A binder that covers a charged protein surface must make up for the water it displaces. The site considered here, on a pyridoxamine 5'-phosphate oxidase family protein from Mycobacteriaceae, mixes acidic, basic and nonpolar side chains across helices, strands and loops, and the binder is a nanobody. All structures and binding effects below are predicted by computation, not measured in a laboratory.

Target sequence: MSSPIPASIRVLIDGPNYAHLSTVSAGGHPRNWVVWVAREDDNVLICTHAKAPKAKDMRRDPRVGLSITAFDNPYRMAALQGRVIAVRDDAACHYMDPISIKYTGAAFPSRGPGRVCFVIAIDNAGQARRRG

Starting nanobody: DVQLVESGGGLVHPGGSLRLSCAASGRTSSITLMGWFRQAPGKDREFVAAIYWDTGVAYYADSVQGRFTISRDNDKNSVYLQMNSLKPEDTAVYYCAAYVYRSGRYYNSDGVYWGRGTQVTVSS

Predicted starting complex, target first:
Amino acid sequence: MSSPIPASIRVLIDGPNYAHLSTVSAGGHPRNWVVWVAREDDNVLICTHAKAPKAKDMRRDPRVGLSITAFDNPYRMAALQGRVIAVRDDAACHYMDPISIKYTGAAFPSRGPGRVCFVIAIDNAGQARRRG
Amino acid sequence: DVQLVESGGGLVHPGGSLRLSCAASGRTSSITLMGWFRQAPGKDREFVAAIYWDTGVAYYADSVQGRFTISRDNDKNSVYLQMNSLKPEDTAVYYCAAYVYRSGRYYNSDGVYWGRGTQVTVSS
């Protein structure tokens, strides 16, 4: 069985590219967030605070979308569909520190109770078509 | 479980180079990311570099960017840290780390395995 995430898309997720997370609000309306991401095989990690609106959305409704664009080439882009399958404690920033280094070169500046990481299993991934 | 063994540390003069190696054994098929941390005397352990196992995408702490290069050899289950232009402030014990994916768990999994460390000393 092949991975649902093609190699070219794995490279986009692994690099320091900003991702756009879609969550579902309590009223059912889509919400969008700019996020940092990491990858664990076919899963994406998004680390945040449990009180953040995106965290509350994801605990309530596990369905998420993601889009990601290469920083240096807006036509290298991907759309992903997934669902939250786990939430990990990250009070010590065990997961967030490597992510923070990827995007900023420095460990994350805050930590403590309430830091969490959402594990999102990716069901579908595809690249957007070139504009004609 | 994953076991990690570091090697290649030693004493070098400022401006010199060293190459660290870390060999992984055990349940290595679940490794997604490997990297290096270091701990200088009297300081907290700090992140140095990491590399994604399957894509080879690498990233570095600002303090080593441009001087250190991480690479991997998937056939040997090994990662390497080429350290160039070494400075006295790079003196530390360097630890290899492996981040392991654990399906179906979202709490109490550490997900990170550590080696015992190798000493790097940069001194005149």
């Amino acid at each position: 069985m092949s991975s649902p995430i093609p190699a070219s898309i794995r490279v986009l997720i692994d690099g320091p590219n900003y991702a756009h997370l879609s969550t579902v609000s309590a009223g059912g309306h889509p919400r969008n967030w700019v996020v940092w991401v990491a990858r664990e095989d076919d899963n994406v990690l998004i680390c945040t605070h449990a009180k953040a609106p995106k965290a509350k959305d994801m605990r309530r409704d596990p369905r998420v979308g993601l889009s990601i664009t290469a920083f240096d080439n807006p036509y290298r882009m991907a759309a992903l569909q997934g669902r939250v399958i786990a939430v990990r404690d990250d009070a010590a920033c065990h997961y967030m520190d490597p992510i923070s280094i990827k995007y900023t070169g420095a460990a994350f500046p805050s930590r403590g109770p309430g830091r969490v990481c959402f594990v999102i299993a990716i069901d579908n991934a595809g690249q957007a078509r070139r504009r004609g | 479980d994953v076991q990690l063994v570091e090697s290649g540390g030693g004493l070098v003069h400022p401006g010199g180079s060293l190459r660290l190696s870390c060999a992984a054994s055990g349940r290595t098929s679940s490794i997604t990311l490997m990297g290096w941390f270091r701990q200088a005397p009297g300081k907290d352990r700090e992140f140095v570099a990491a590399i994604y196992w399957d894509t080879g995408v690498a990233y570095y702490a600002d303090s080593v960017q441009g001087r250190f290069t991480i690479s991997r050899d998937n056939d040997k289950n090994s990662v390497y840290l080429q350290m160039n232009s070494l400075k006295p402030e790079d003196t530390a014990v360097y630890y290899c780390a492996a981040y392991v994916y654990r399906s179906g768990r979202y709490y109490n999994s550490d997900g990170v395995y550590w080696g015992r460390g190798t000493q790097v000393t940069v001194s005149s």

Residues are numbered sequentially along each chain, not by an antibody scheme. Every substitution is made in the nanobody, and each mutant is compared with the incumbent, the best design so far. The first incumbent is the starting sequence, which has no reliably modelled position on the target.

## V57H

What happens when V57 in CDR2, which has no dependable contacts, becomes histidine?

The mutant underperforms in silico. Its placement is also uncertain, so no contact explains the loss.

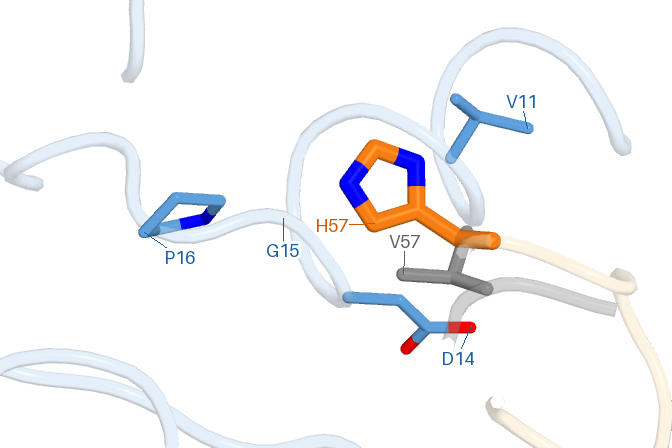
V57H near target V11, D14, G15 and P16, with the old side chain gray, the new one orange and target residues blue. These views use one predicted model apiece and draw its polar contacts as dashes; the text follows the consensus of the predictions, so the two can differ.

## R105W

The nanobody's R105, in CDR3, has no known partner either. How does trading its charge for a large aromatic ring fare?

R105W is predicted to diminish binding. The pose stays unresolved, and the cause with it.

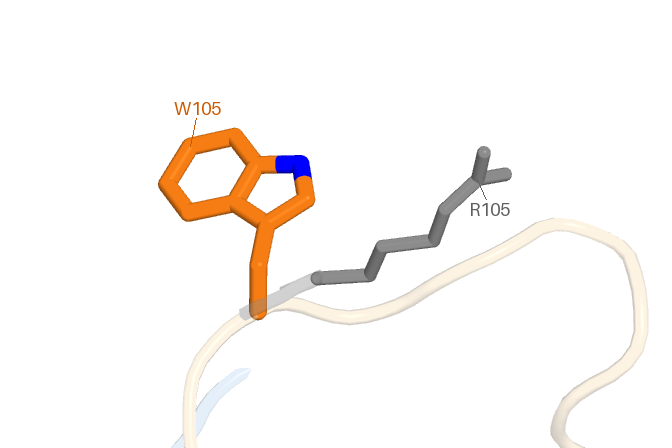
R105W, with the old binder laid onto the new pose and no target residue close enough to draw.

## V57S

What does a small, polar serine do in place of V57, whose contacts are still undefined?

Serine underperforms valine in silico. It offers less surface to bury, but without a reliable pose that is only a guess at the reason.

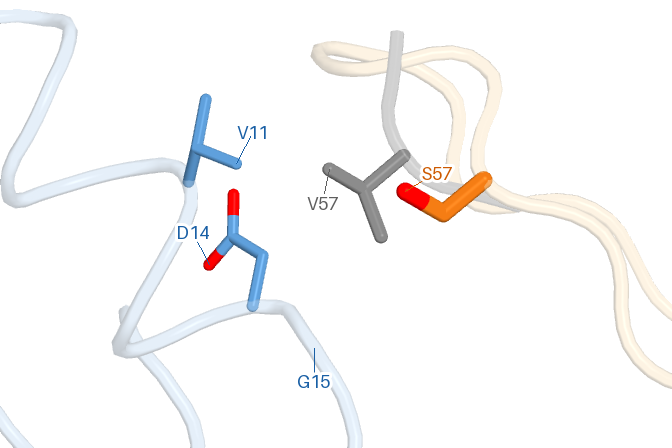
V57S with target V11, D14 and G15.

## Y59E+Y106I

Neither Y59 in CDR2 nor Y106 in CDR3 has established contacts. What follows when they become glutamate and isoleucine?

Together the substitutions are predicted to diminish binding. The mutant finds no clear position on the target, and the effect cannot be assigned to either change.

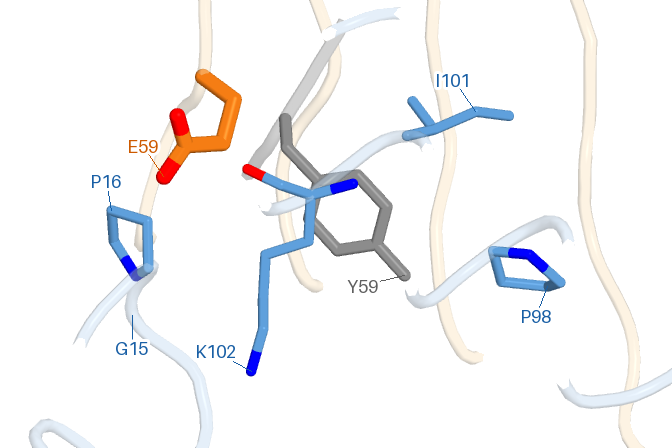
Y59E with target G15, P16, P98, I101 and K102.

## V57L

Leucine keeps the nonpolar character of the still unplaced V57 and reaches further. How does it compare?

It underperforms in silico, again without a trustworthy pose. A little extra hydrocarbon here does not seem enough to anchor the nanobody.

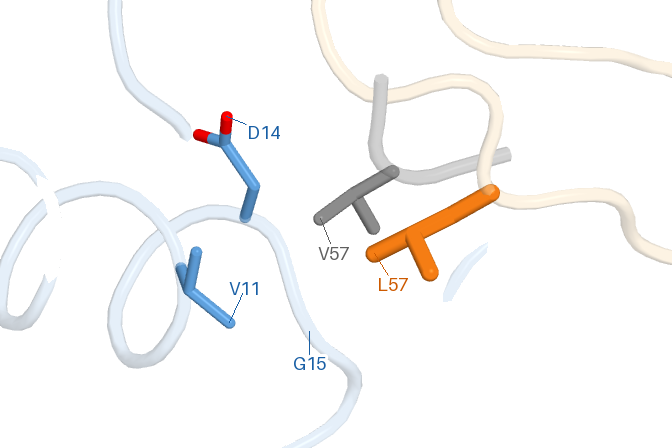
V57L with target V11, D14 and G15.

## V112I

V112, late in CDR3, has no assignable contacts. What is the effect of adding one carbon to make isoleucine?

V112I is predicted to boost binding and becomes the incumbent. The nanobody now takes a defined position, yet I112 makes no consistent contact with the target. The benefit may be indirect, perhaps through the shape of CDR3.

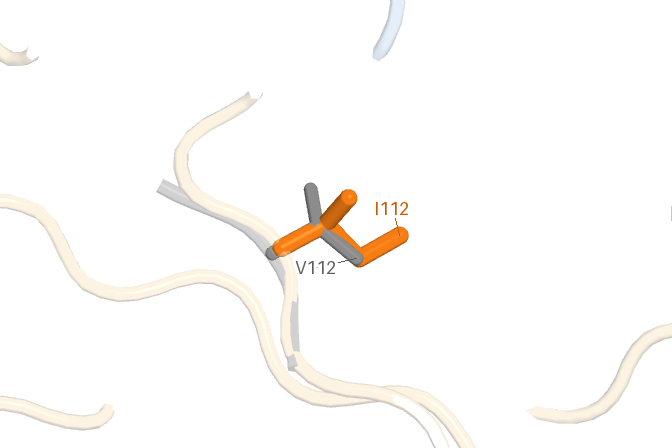
V112I, with the old binder laid onto the new pose and no target residue within drawing range.

## Y59D

The nanobody's Y59 rests against I101 and K102 on a target helix. How does aspartate fare beside that lysine?

The mutant underperforms by a wide margin in silico, and the defined pose is lost. A likely reason is that the ring covers the isoleucine and the hydrocarbon stem of the lysine, which a short carboxylate cannot do, whatever its charge attraction.

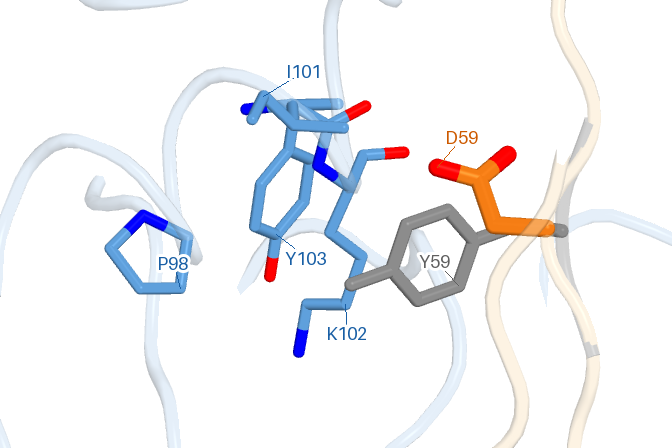
Y59D laid onto the earlier pose, with target P98, I101, K102 and Y103.

## Y101R

In CDR3, the nanobody's Y101 packs against target E40 and Y95. What does arginine do in its place?

Predicted binding is essentially unchanged, so the incumbent keeps its tyrosine. R101 lies against target D41 and forms a salt bridge with it, while the nanobody's I112 gains contact with target H94. These gains may simply offset the lost ring packing and the cost of stripping water from charged groups.

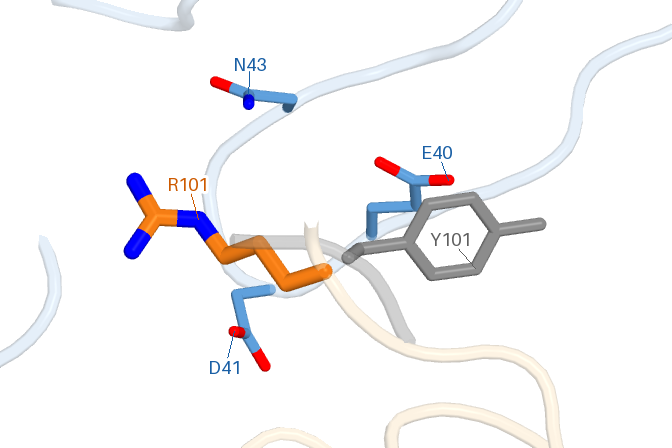
Y101R near target E40, D41 and N43, with the old binder laid onto the new pose.

## V57Y

The nanobody's V57 now touches target V11 and D14. What if it becomes tyrosine?

This mutant outperforms the incumbent in silico and replaces it. Y57 gives up V11 but spreads over target D14, G15, P16 and K102. Elsewhere, the nanobody's T32 meets target E40, its F47 meets P98, and its Y99 hydrogen-bonds to the backbone of H94.

A long, flat ring plausibly suits the exposed glycine-proline loop and can span the gap to the lysine. Histidine, serine and leucine have less reach, although they were tested before V112I, so the comparison is imperfect.

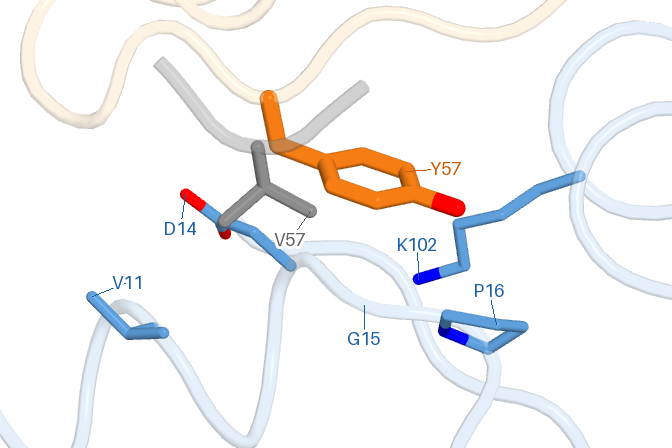
V57Y with target V11, D14, G15, P16 and K102.

## Y59R

The nanobody's Y59 now covers target P98, I101 and K102. How does a long, positively charged arginine compare?

It is predicted to diminish binding sharply, leaving no dependable pose. Repulsion from target K102 could contribute, but aspartate also fares badly here. The simpler inference is that this patch favors an uncharged ring over either charge.

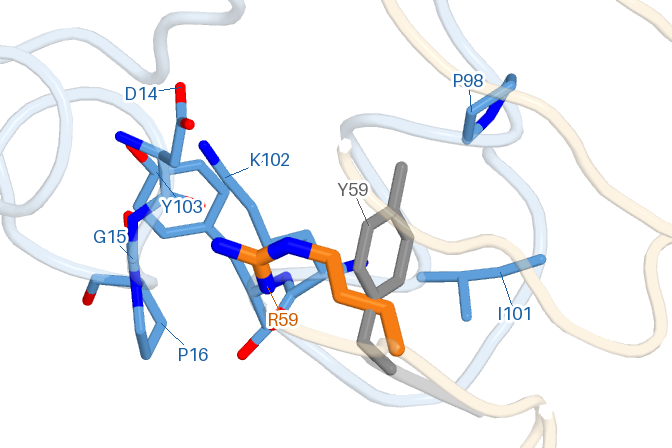
Y59R laid onto the earlier pose, with nearby target residues including P98, I101 and K102.

## Y52L+D110E

In CDR2, Y52 lies against target D14 and R39, while D110 in CDR3 only grazes target Y95. What comes of changing them to leucine and glutamate?

The pair underperforms heavily in silico, and the nanobody's placement becomes uncertain. Losing an aromatic face beside an arginine is a plausible cause, but the longer acid could also be responsible.

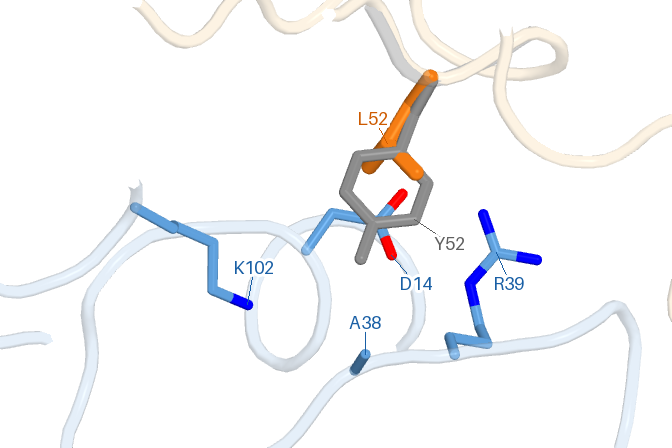
Y52L laid onto the earlier pose, with target D14, A38, R39 and K102.

## D54E

D54 in CDR2 forms salt bridges with target R10 and R39, close to the like charge of target D14. What happens if the acid grows by one methylene?

Predicted binding diminishes, and the pose is no longer secure. Since the charge is the same, geometry probably matters: glutamate may fit less well between the arginines or come too near D14.

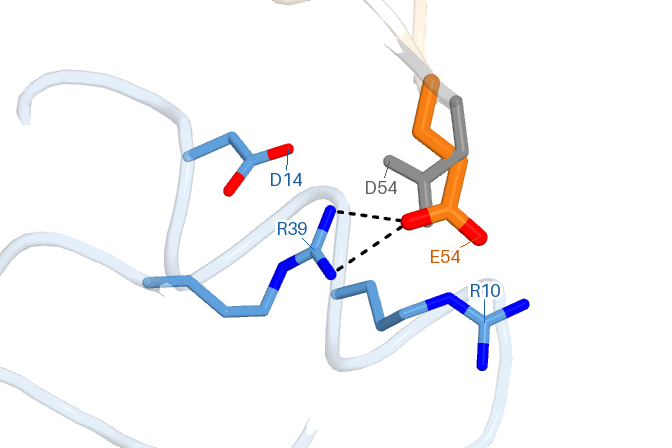
D54E with target R10, D14 and R39.

## G111V

G111 in CDR3 brushes target Y95. What does giving it a valine side chain do?

G111V underperforms in silico. V111 makes the same marginal contact, so the added bulk brings no evident packing. It may also restrict a backbone that relies on glycine's flexibility.

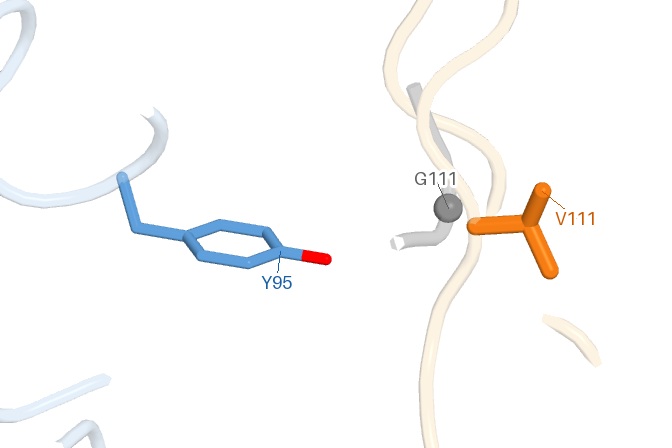
G111V beside target Y95.

## L33F

L33 in CDR1 has no lasting contact with the target. How does the bulkier phenylalanine fare?

A large drop in binding is predicted, with no reliable pose remaining. Target contacts do not explain it, though the ring might crowd the nanobody's neighboring loops.

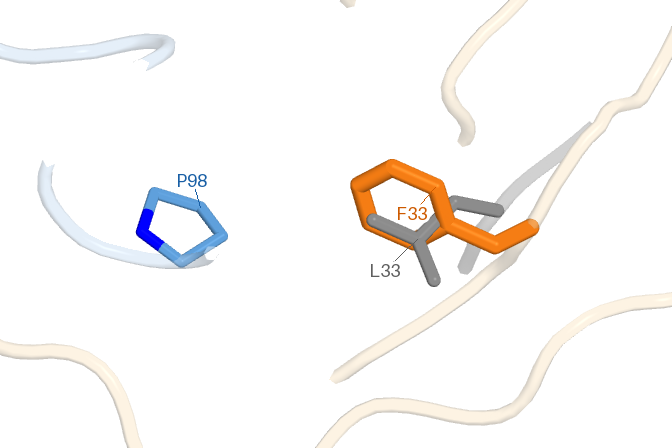
L33F near target P98.

## Y59F+R102K

The nanobody's Y59 sits on target P98, I101 and K102, whereas its R102, in CDR3, has no steady partner. What results from removing the tyrosine's hydroxyl and swapping the arginine for lysine?

The mutant far outperforms the incumbent in silico and takes over. F59 keeps contact with target P98 and K102, though not I101. The nanobody's new K102 makes a backbone hydrogen bond to target N43, and its S109 gains one to target R88.

Phenylalanine may suit the largely nonpolar patch, and lysine may let CDR3 settle closer. Neither substitution is tested alone, so the credit belongs to the pair.

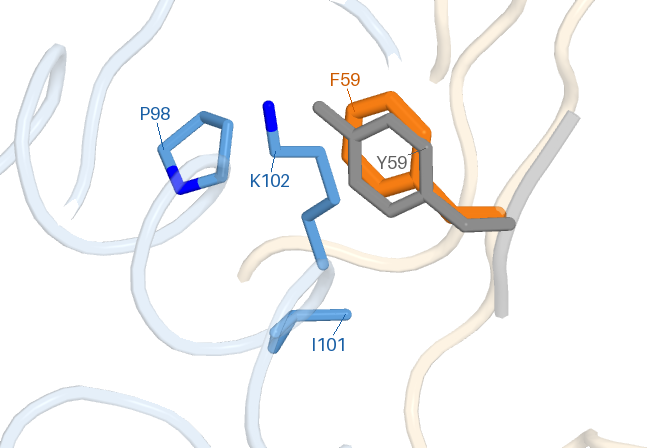
Y59F with target P98, I101 and K102.

## F59Y+N108P

The nanobody's F59 packs against target P98 and K102, and N108 in CDR3 lightly skims the target strand at A86, V87 and R88. What happens when the hydroxyl returns and N108 becomes proline?

These changes are predicted to diminish binding greatly, and the pose is lost. Earlier incumbents hold a pose with Y59, which casts suspicion on the proline: it could distort the backbone next to S109 and its hydrogen bond. The two effects cannot be separated, however.

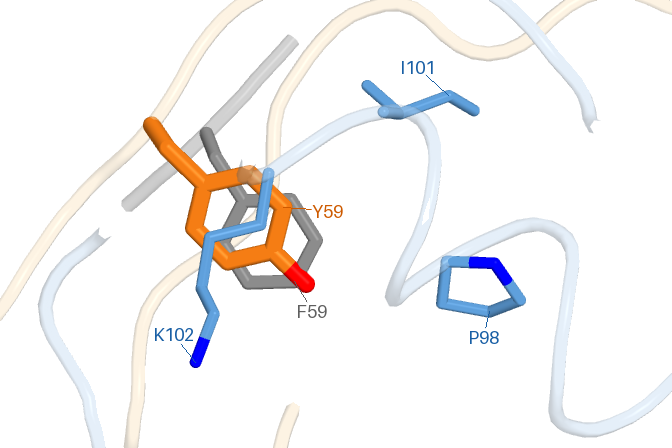
F59Y with target P98, I101 and K102.

## What this target favors

The best design carries V57Y+Y59F+R102K+V112I. It far outperforms the starting nanobody in silico, and its interface is predicted with confidence.

Final nanobody: DVQLVESGGGLVHPGGSLRLSCAASGRTSSITLMGWFRQAPGKDREFVAAIYWDTGYAFYADSVQGRFTISRDNDKNSVYLQMNSLKPEDTAVYYCAAYVYKSGRYYNSDGIYWGRGTQVTVSS

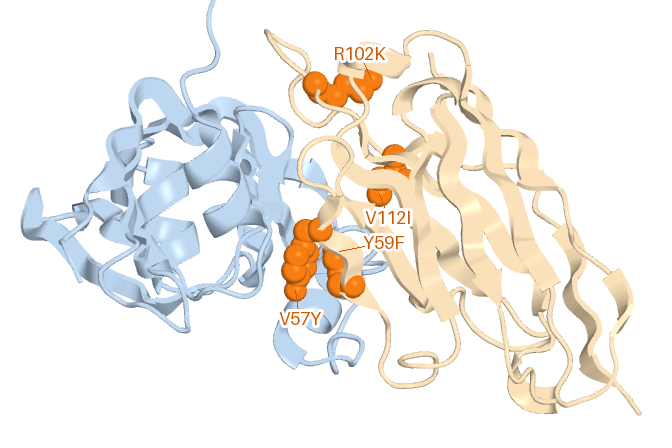
The final complex, with the target pale blue, the nanobody pale orange and the side chains that differ from the start as orange spheres.

The predictions favor aromatic rings over the target's nonpolar patches. The nanobody's Y57 covers the target's G15-P16 loop, while F59 and framework F47 share the helix bearing P98, I101 and K102. At the charged patch, they favor a short acid at nanobody position 54 to bridge target R10 and R39. Beside it, the nanobody's Y52 packs against R39 and its T55 hydrogen-bonds to D14.

CDR3 supplies both packing and backbone hydrogen bonds. Its Y99, D110, G111 and I112, joined by framework W114, gather around target H94 and Y95, and its K102 and S109 bond to target N43 and R88. The nanobody's T32 and Y101 lie along target E40 and D41, where arginine at position 101 brings no net predicted gain.

In the nanobody, the predictions argue against a charge at 59, the smaller residues tried at 57, a longer acid at 54, and added bulk at 33, 105 or 111. Leucine at 52, glutamate at 110, isoleucine at 106 and proline at 108 are also suspect, though each is tested only as half of a pair.